Recognition of a DUF5678 domain by a nanobody

A surface that mixes helix, strand and loop poses a chemical problem: a binder must cover exposed hydrocarbon while replacing the water around neighboring charges and backbone groups. Such a site was offered by the DUF5678 domain-containing protein of Omnitrophica WOR_2 bacterium GWA2_47_8, represented here by what may be a single domain. All structures and outcomes below were computed, and none rests on a binding measurement.

Target sequence: MQKHSHALDWMSAHPEEVDKHGGKWVAVTDGGIVASGDSLPEVSSVLRRKGMKLDDVMVMKVPRKDEEMLAFT

Starting nanobody: QVQLVESGGGLVQTGDSLRLSCAASGRTFSNYLMGWFRQAPGKERELVAAIRGDGSRTYYADFAKGRFTISRDNAKNMLYLRMSSLKPEDTAVYYCAAAALQSIPLSAEYYAYWGQGTQVTVSS

Residues are numbered sequentially along each chain, without an antibody numbering scheme. In the starting model, the nanobody's CDR1 loop met the target helix bearing Leu8, Asp9 and Ser12. CDR2 reached the target's tail at Glu68 and Phe72, while CDR3 touched the helix, the tail and the stretch from Met60 to Pro63. At each step a script mutated the nanobody, and the variant was compared with the parent sequence, the best design up to that point.

The first step changed Leu101 to Ile and Leu106 to Asn, both in CDR3, and the variant outperformed the starting design in silico. Ile101 kept the contact with the target's Pro63 but gave up Met60, and Asn106 lacked leucine's contact with the target's Ala71. A backbone hydrogen bond appeared between the binder's Ala100 and the target's Ser12, so the loop may have settled more favorably. Both mutations were kept, with their separate contributions unknown.

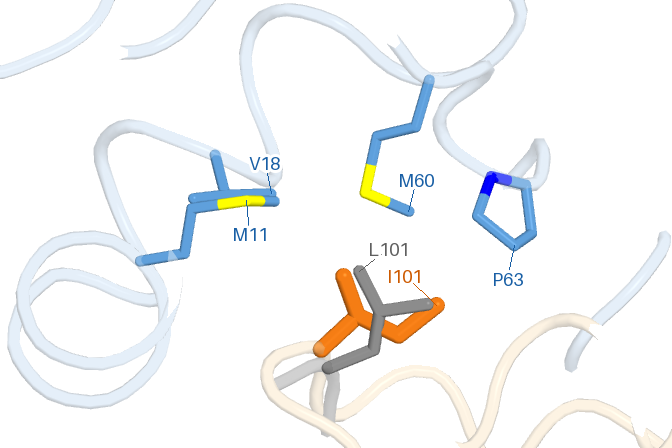
Leu101 to Ile near the target's Met60 and Pro63, with the old side chain gray, the new one orange and target residues blue. The close-ups each come from a single predicted structure, whose polar contacts are dashed; only those that persist from model to model count as bonds in the text.

Tyr32 to Trp in CDR1 came next, with Ser103 to Gly in CDR3. The pair underperformed severely in silico, yielding no reliable binding geometry. Tyr32 had hydrogen-bonded to the target's Asp9 and to the backbone of Leu8 and Asp9, while Ser103 had rested against the target's Glu68. Tryptophan lacks the phenolic hydroxyl and glycine loosens a loop, so either could have been responsible.

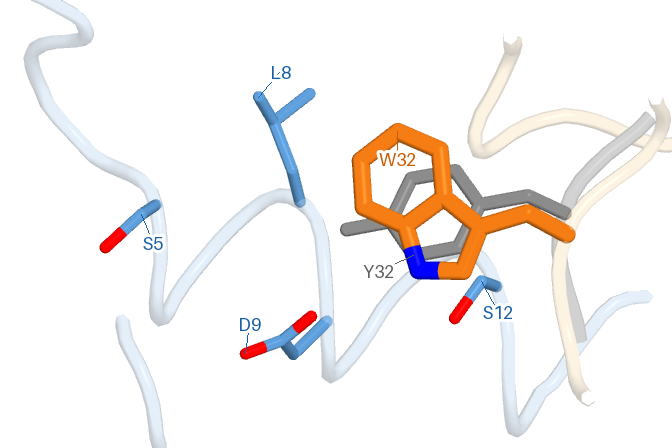
Tyr32 to Trp beside the target's Leu8, Asp9 and Ser12.

When Arg52 in CDR2 was changed to Tyr, the design underperformed its parent by a wide margin in silico. Arginine had formed a salt bridge with the target's Glu68, whereas the neutral ring lay against Phe72. The nanobody shifted, gaining backbone bonds to the target's tail while CDR1 lost contacts with the helix. The charge pair had probably helped to hold the original orientation.

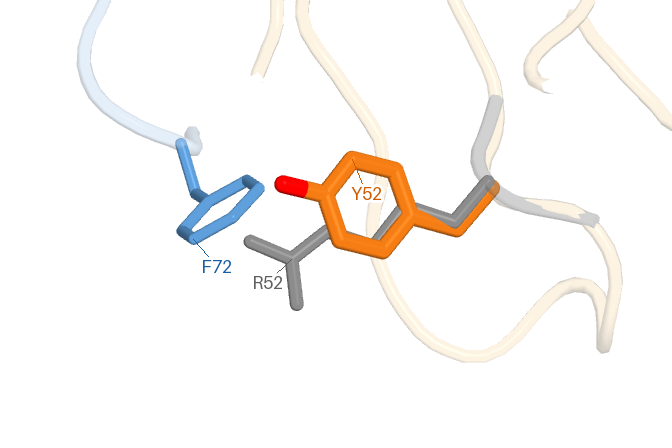
Arg52 to Tyr near the target's Phe72, with the old binder laid onto the new pose.

A change of Pro105 to Thr in CDR3 outperformed the parent sequence in silico and was adopted. Proline had made no stable contact, and threonine only grazed the target's Met69. The adjacent Ile104, however, gained a backbone hydrogen bond to the target's Glu68, although the bond from Ala100 to the target's Ser12 disappeared. Removing the proline ring may have freed the loop to follow the tail.

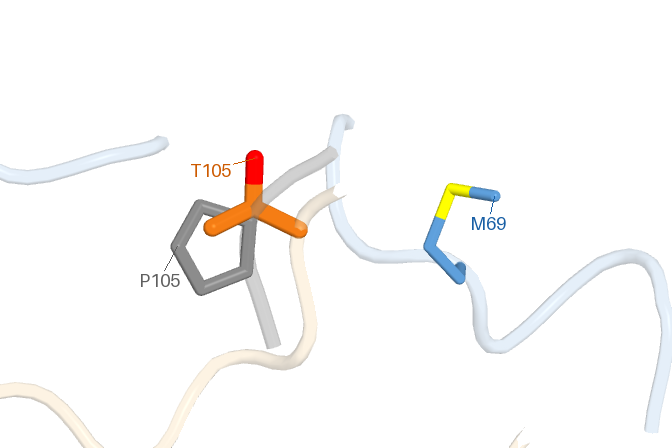
Pro105 to Thr beside the target's Met69.

The following step combined Asn31 to Ser in CDR1 with Ile104 to Leu in CDR3, and it underperformed in silico. Ser31 added a hydrogen bond to the target's Ser12 but no longer reached Ala13. Leu104 preserved the backbone bonds to the target's Glu68 and Met69, yet lost isoleucine's packing against Met69. The lost packing plausibly outweighed the new bond, and the parent was retained.

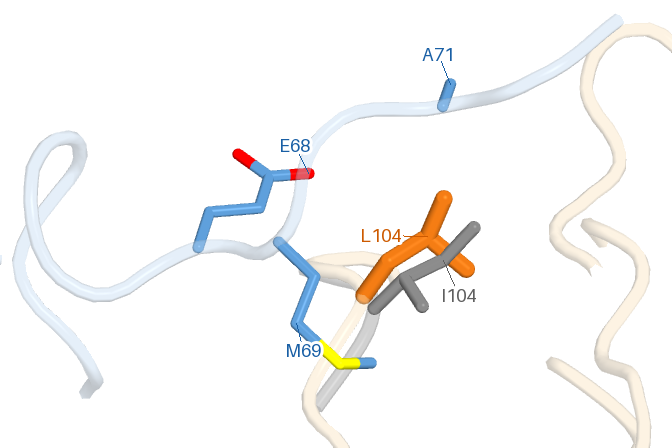
Ile104 to Leu near the target's Glu68, Met69 and Ala71.

Thr28 to Phe in CDR1, paired with Tyr59 to Lys in CDR2, underperformed the parent sequence in silico. Phenylalanine still touched the target's Asp9 but could not reproduce threonine's hydrogen bond to it. Lysine kept tyrosine's contact with the target's Phe72 and lost Met69. A new salt bridge from the binder's Arg57 to the target's Glu68 apparently did not make up the difference.

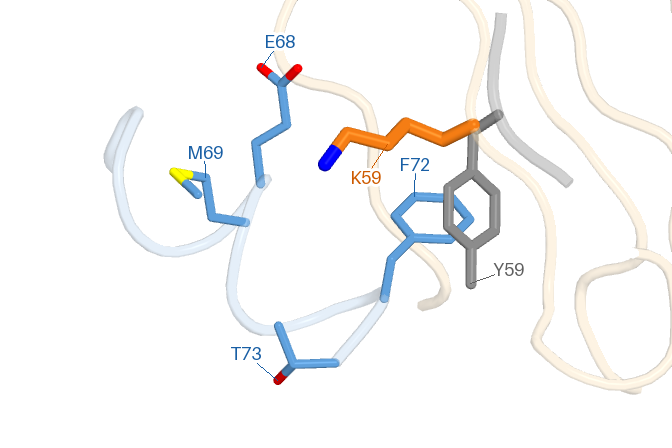
Tyr59 to Lys near the target's Met69 and Phe72.

Two CDR3 mutations, Gln102 to Met and Ile104 to Met, together underperformed badly in silico. No dependable complex emerged, so the new contacts could not be read. Gln102 had only brushed the target, whereas Ile104 had bonded through its backbone to the target's Glu68 and Met69. Replacing a compact, branched side chain with a flexible one may have unsettled that attachment, though the two mutations were not separated.

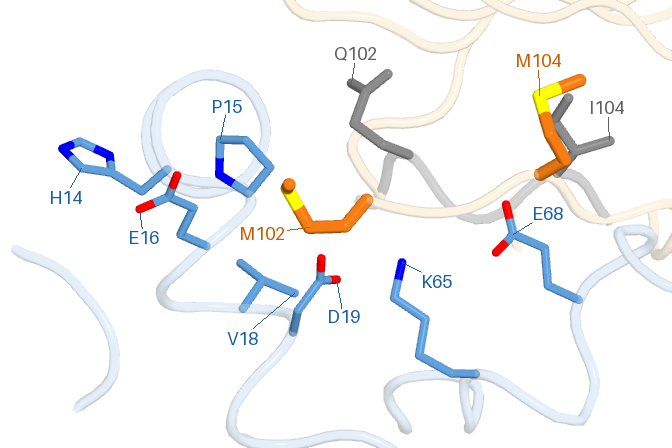
Gln102 to Met and Ile104 to Met, laid onto the earlier pose near target residues including Pro15, Lys65 and Glu68.

With Ser103 to Thr and Ser107 to Arg, also in CDR3, the design outperformed its parent in silico, and both mutations were carried forward. Thr103 lay against the target's Pro63 and Glu68 just as serine had, and neither residue at position 107 made a lasting contact. The binder's Tyr59 gained packing on the target's Leu70. The contacts explained little, although threonine's branching may have steadied the loop.

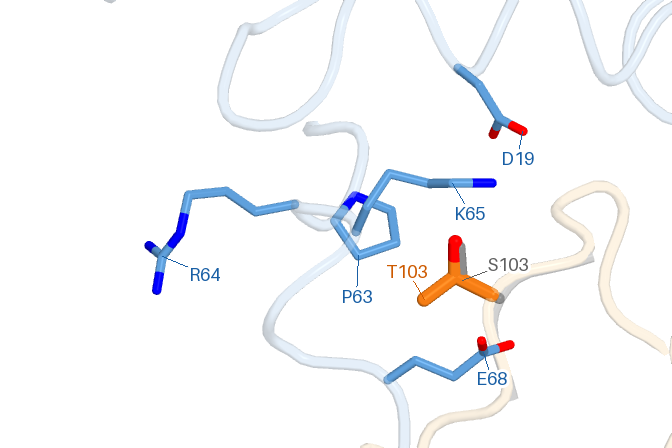
Ser103 to Thr near the target's Pro63 and Glu68.

Gly53 to Ser in CDR2 left performance in silico essentially unchanged and was not adopted. Neither residue engaged the target consistently, so the added hydroxyl presumably had little to act on.

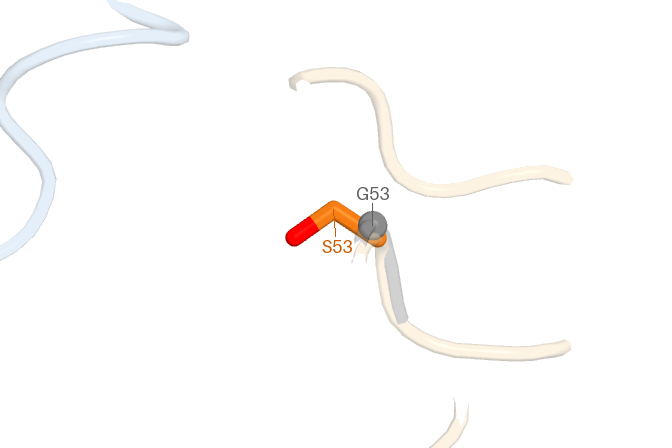
Gly53 to Ser, with no target residue close enough to be drawn.

Ile104 was then changed to Tyr on its own, and the variant underperformed heavily in silico. Tyrosine still touched the target's Glu68, but the packing on Met69 and the backbone bonds to both residues were gone. This single mutation suggested that the side chain at 104 governed how closely the two backbones could approach, with the large ring fitting poorly.

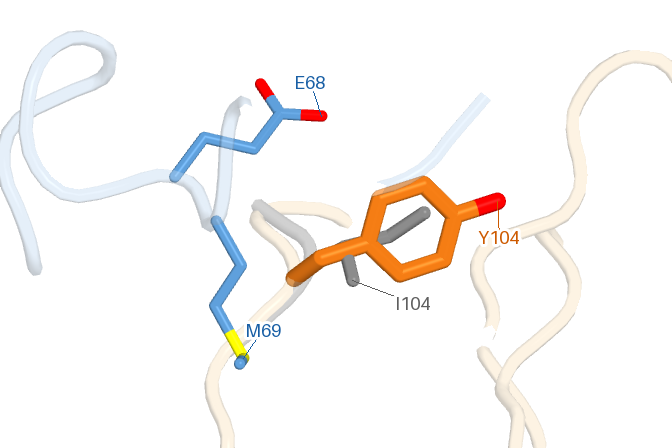
Ile104 to Tyr beside the target's Glu68 and Met69.

The next variant carried Tyr32 to His and, in CDR3, Ala100 to Gly. In silico it underperformed the parent sequence by a large margin. Histidine kept a hydrogen bond to the target's Asp9 but lost those to the helix backbone, perhaps for want of reach. Glycine exchanged alanine's packing on the target's Leu8 and Ser12 for a backbone bond to Ser12. The binder's Thr28 also lost its hold on the target's Asp9, although Arg27 formed a salt bridge there.

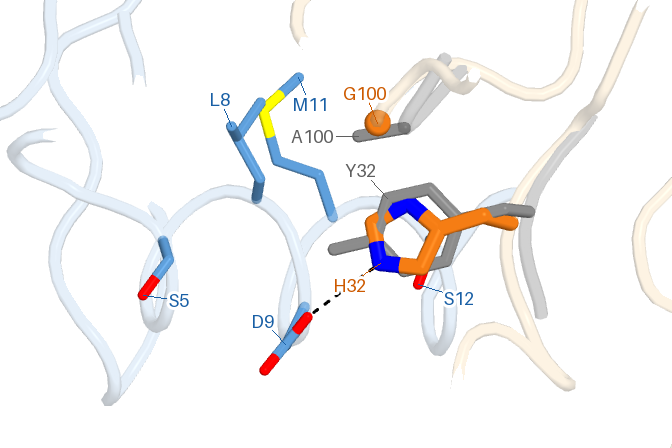
Tyr32 to His and Ala100 to Gly against the target's Leu8, Asp9, Met11 and Ser12.

Asn31 to Tyr, accompanied by Ile104 to Leu, underperformed in silico. Tyr31 covered the target's Ser12 and Ala13 as asparagine had. Leu104 kept its backbone bond to the target's Met69 but lost the one to Glu68, and again failed to pack on Met69. That recurring loss pointed toward the leucine, without excluding a cost at position 31.

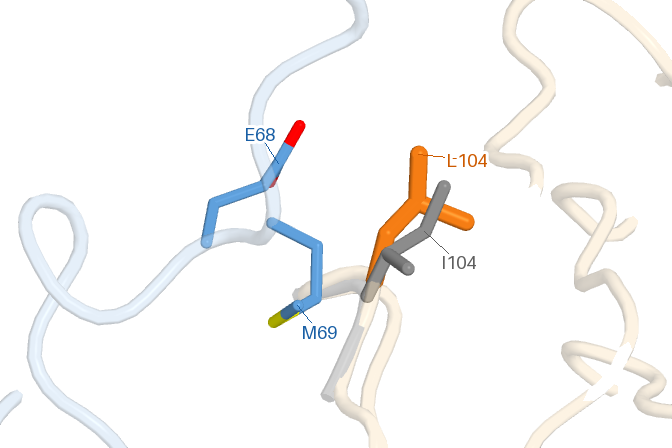
Ile104 to Leu beside the target's Glu68 and Met69.

Changing Ala100 to Gln and Tyr113 to Asn, near the two ends of CDR3, gave a design that greatly underperformed its parent in silico. Glutamine kept the target's Leu8 but traded Ser12 for Met60, while asparagine lost the aromatic ring's contacts with the target's Gln2 and Leu8. The nanobody moved, and its Thr28 left the target's Asp9. Crowding at 100 and lost cover at 113 were both plausible causes.

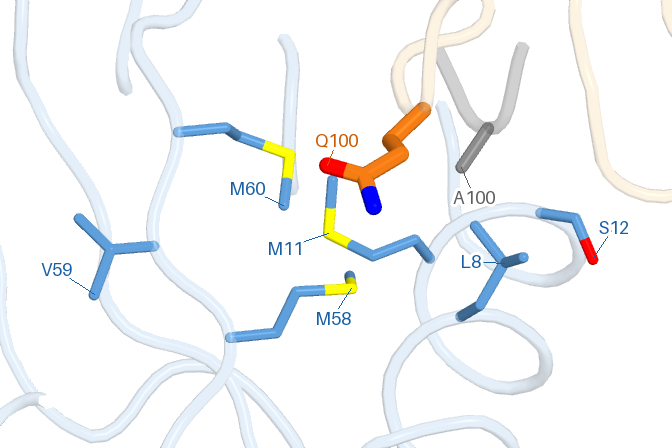
Ala100 to Gln near the target's Leu8, Ser12 and Met60.

Tyr32 to Arg was tried with Asn106 to Gln, and the combination underperformed drastically in silico, with no credible arrangement of the complex. Asn106 had by then come to rest on the target's Met69. Arginine might have complemented the target's Asp9, but it lacks the rigid ring that placed tyrosine's hydroxyl at the helix backbone. All replacements of Tyr32 had fared poorly, although each came with a second mutation.

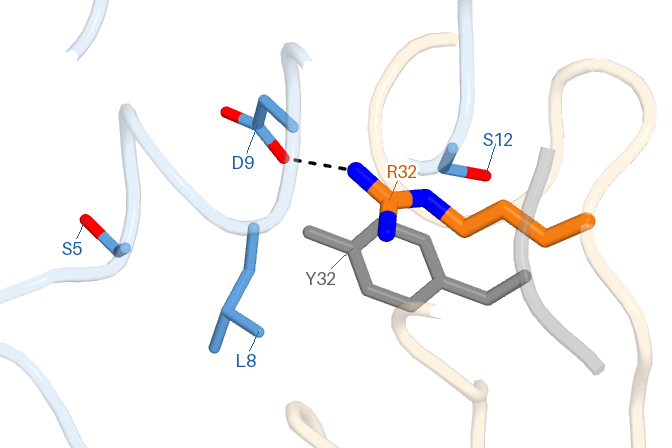
Tyr32 to Arg near the target's Leu8, Asp9 and Ser12.

A step joining Arg57 to Asn in CDR2 with Tyr113 to Gly underperformed sharply in silico. Arg57 had barely reached the target's Ala71, whereas Tyr113 had covered the target's Gln2 and Leu8, and neither replacement held a contact. The binder's Ile101 gained hydrophobic neighbors, but its Tyr110 lost the target's Met60. As with asparagine at 113, removal of the ring seemed the likelier cause.

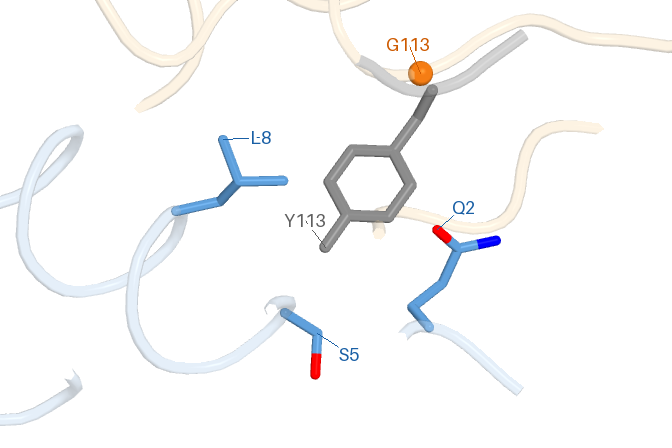
Tyr113 to Gly beside the target's Gln2, Ser5 and Leu8.

Ile101 to Val performed on a par with the parent sequence in silico, and isoleucine stayed. Valine packed against the target's Pro63 just as the larger residue had, suggesting that the extra carbon contributed little.

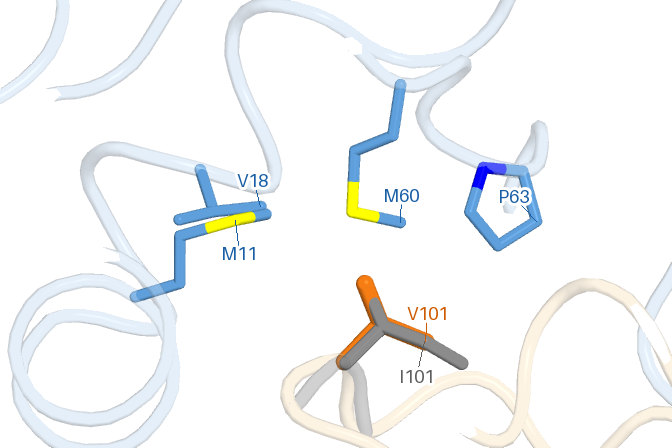
Ile101 to Val near the target's Met11, Val18, Met60 and Pro63.

Tyr59 to Ile together with Ile101 to Asp underperformed its parent profoundly in silico, and the complex could not be placed with confidence. Tyr59 had lain on the target's Met69 and Leu70, and Ile101 on its Pro63. Aspartate would have put a charge in nonpolar surroundings, a likely penalty, though losing the broad ring at 59 may also have mattered.

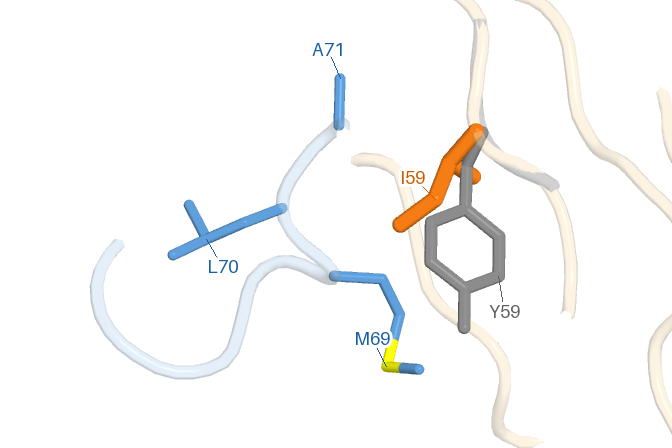
Tyr59 to Ile, laid onto the earlier pose near the target's Met69, Leu70 and Ala71.

The best design overall carried Leu101 to Ile, Ser103 to Thr, Pro105 to Thr, Leu106 to Asn and Ser107 to Arg, all in CDR3. It far outperformed the starting nanobody in silico, and its interface was predicted with confidence.

Final nanobody: QVQLVESGGGLVQTGDSLRLSCAASGRTFSNYLMGWFRQAPGKERELVAAIRGDGSRTYYADFAKGRFTISRDNAKNMLYLRMSSLKPEDTAVYYCAAAAIQTITNRAEYYAYWGQGTQVTVSS

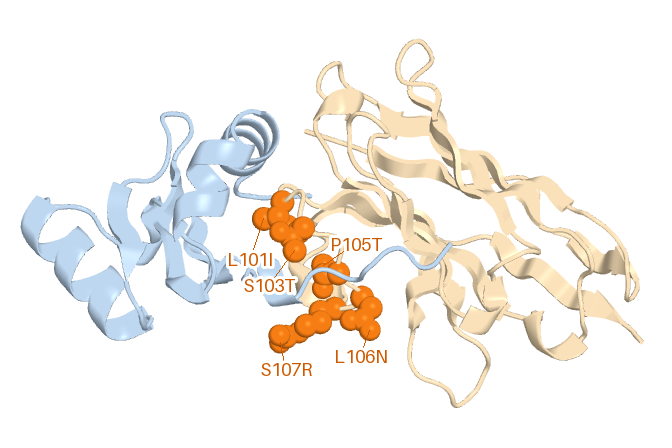
The whole final complex, with the target pale blue, the binder pale orange and the side chains that differ from the start as orange spheres.

The predictions favored a binder that held both the target's helix and its tail. On the helix, they favored hydrogen bonds from the binder's Tyr32 and Thr28 to Asp9, with the small Ala100 and the aromatic Tyr113 covering Leu8. The target's Pro63 suited a branched hydrocarbon at binder position 101, either isoleucine or valine. Along the tail, they favored Arg52 opposite the target's Glu68, isoleucine at 104 for backbone bonding to Glu68 and Met69, threonine over proline at 105, and Tyr59 across the target's Met69 and Leu70.

The clearest changes to avoid were tyrosine at binder positions 52 and 104, each tested alone. Paired mutations also argued against replacing Tyr32, Tyr59 or Tyr113, resizing Ala100, placing leucine or methionine at 104, or charging position 101. New contacts elsewhere did not make up for disturbing these positions in the models.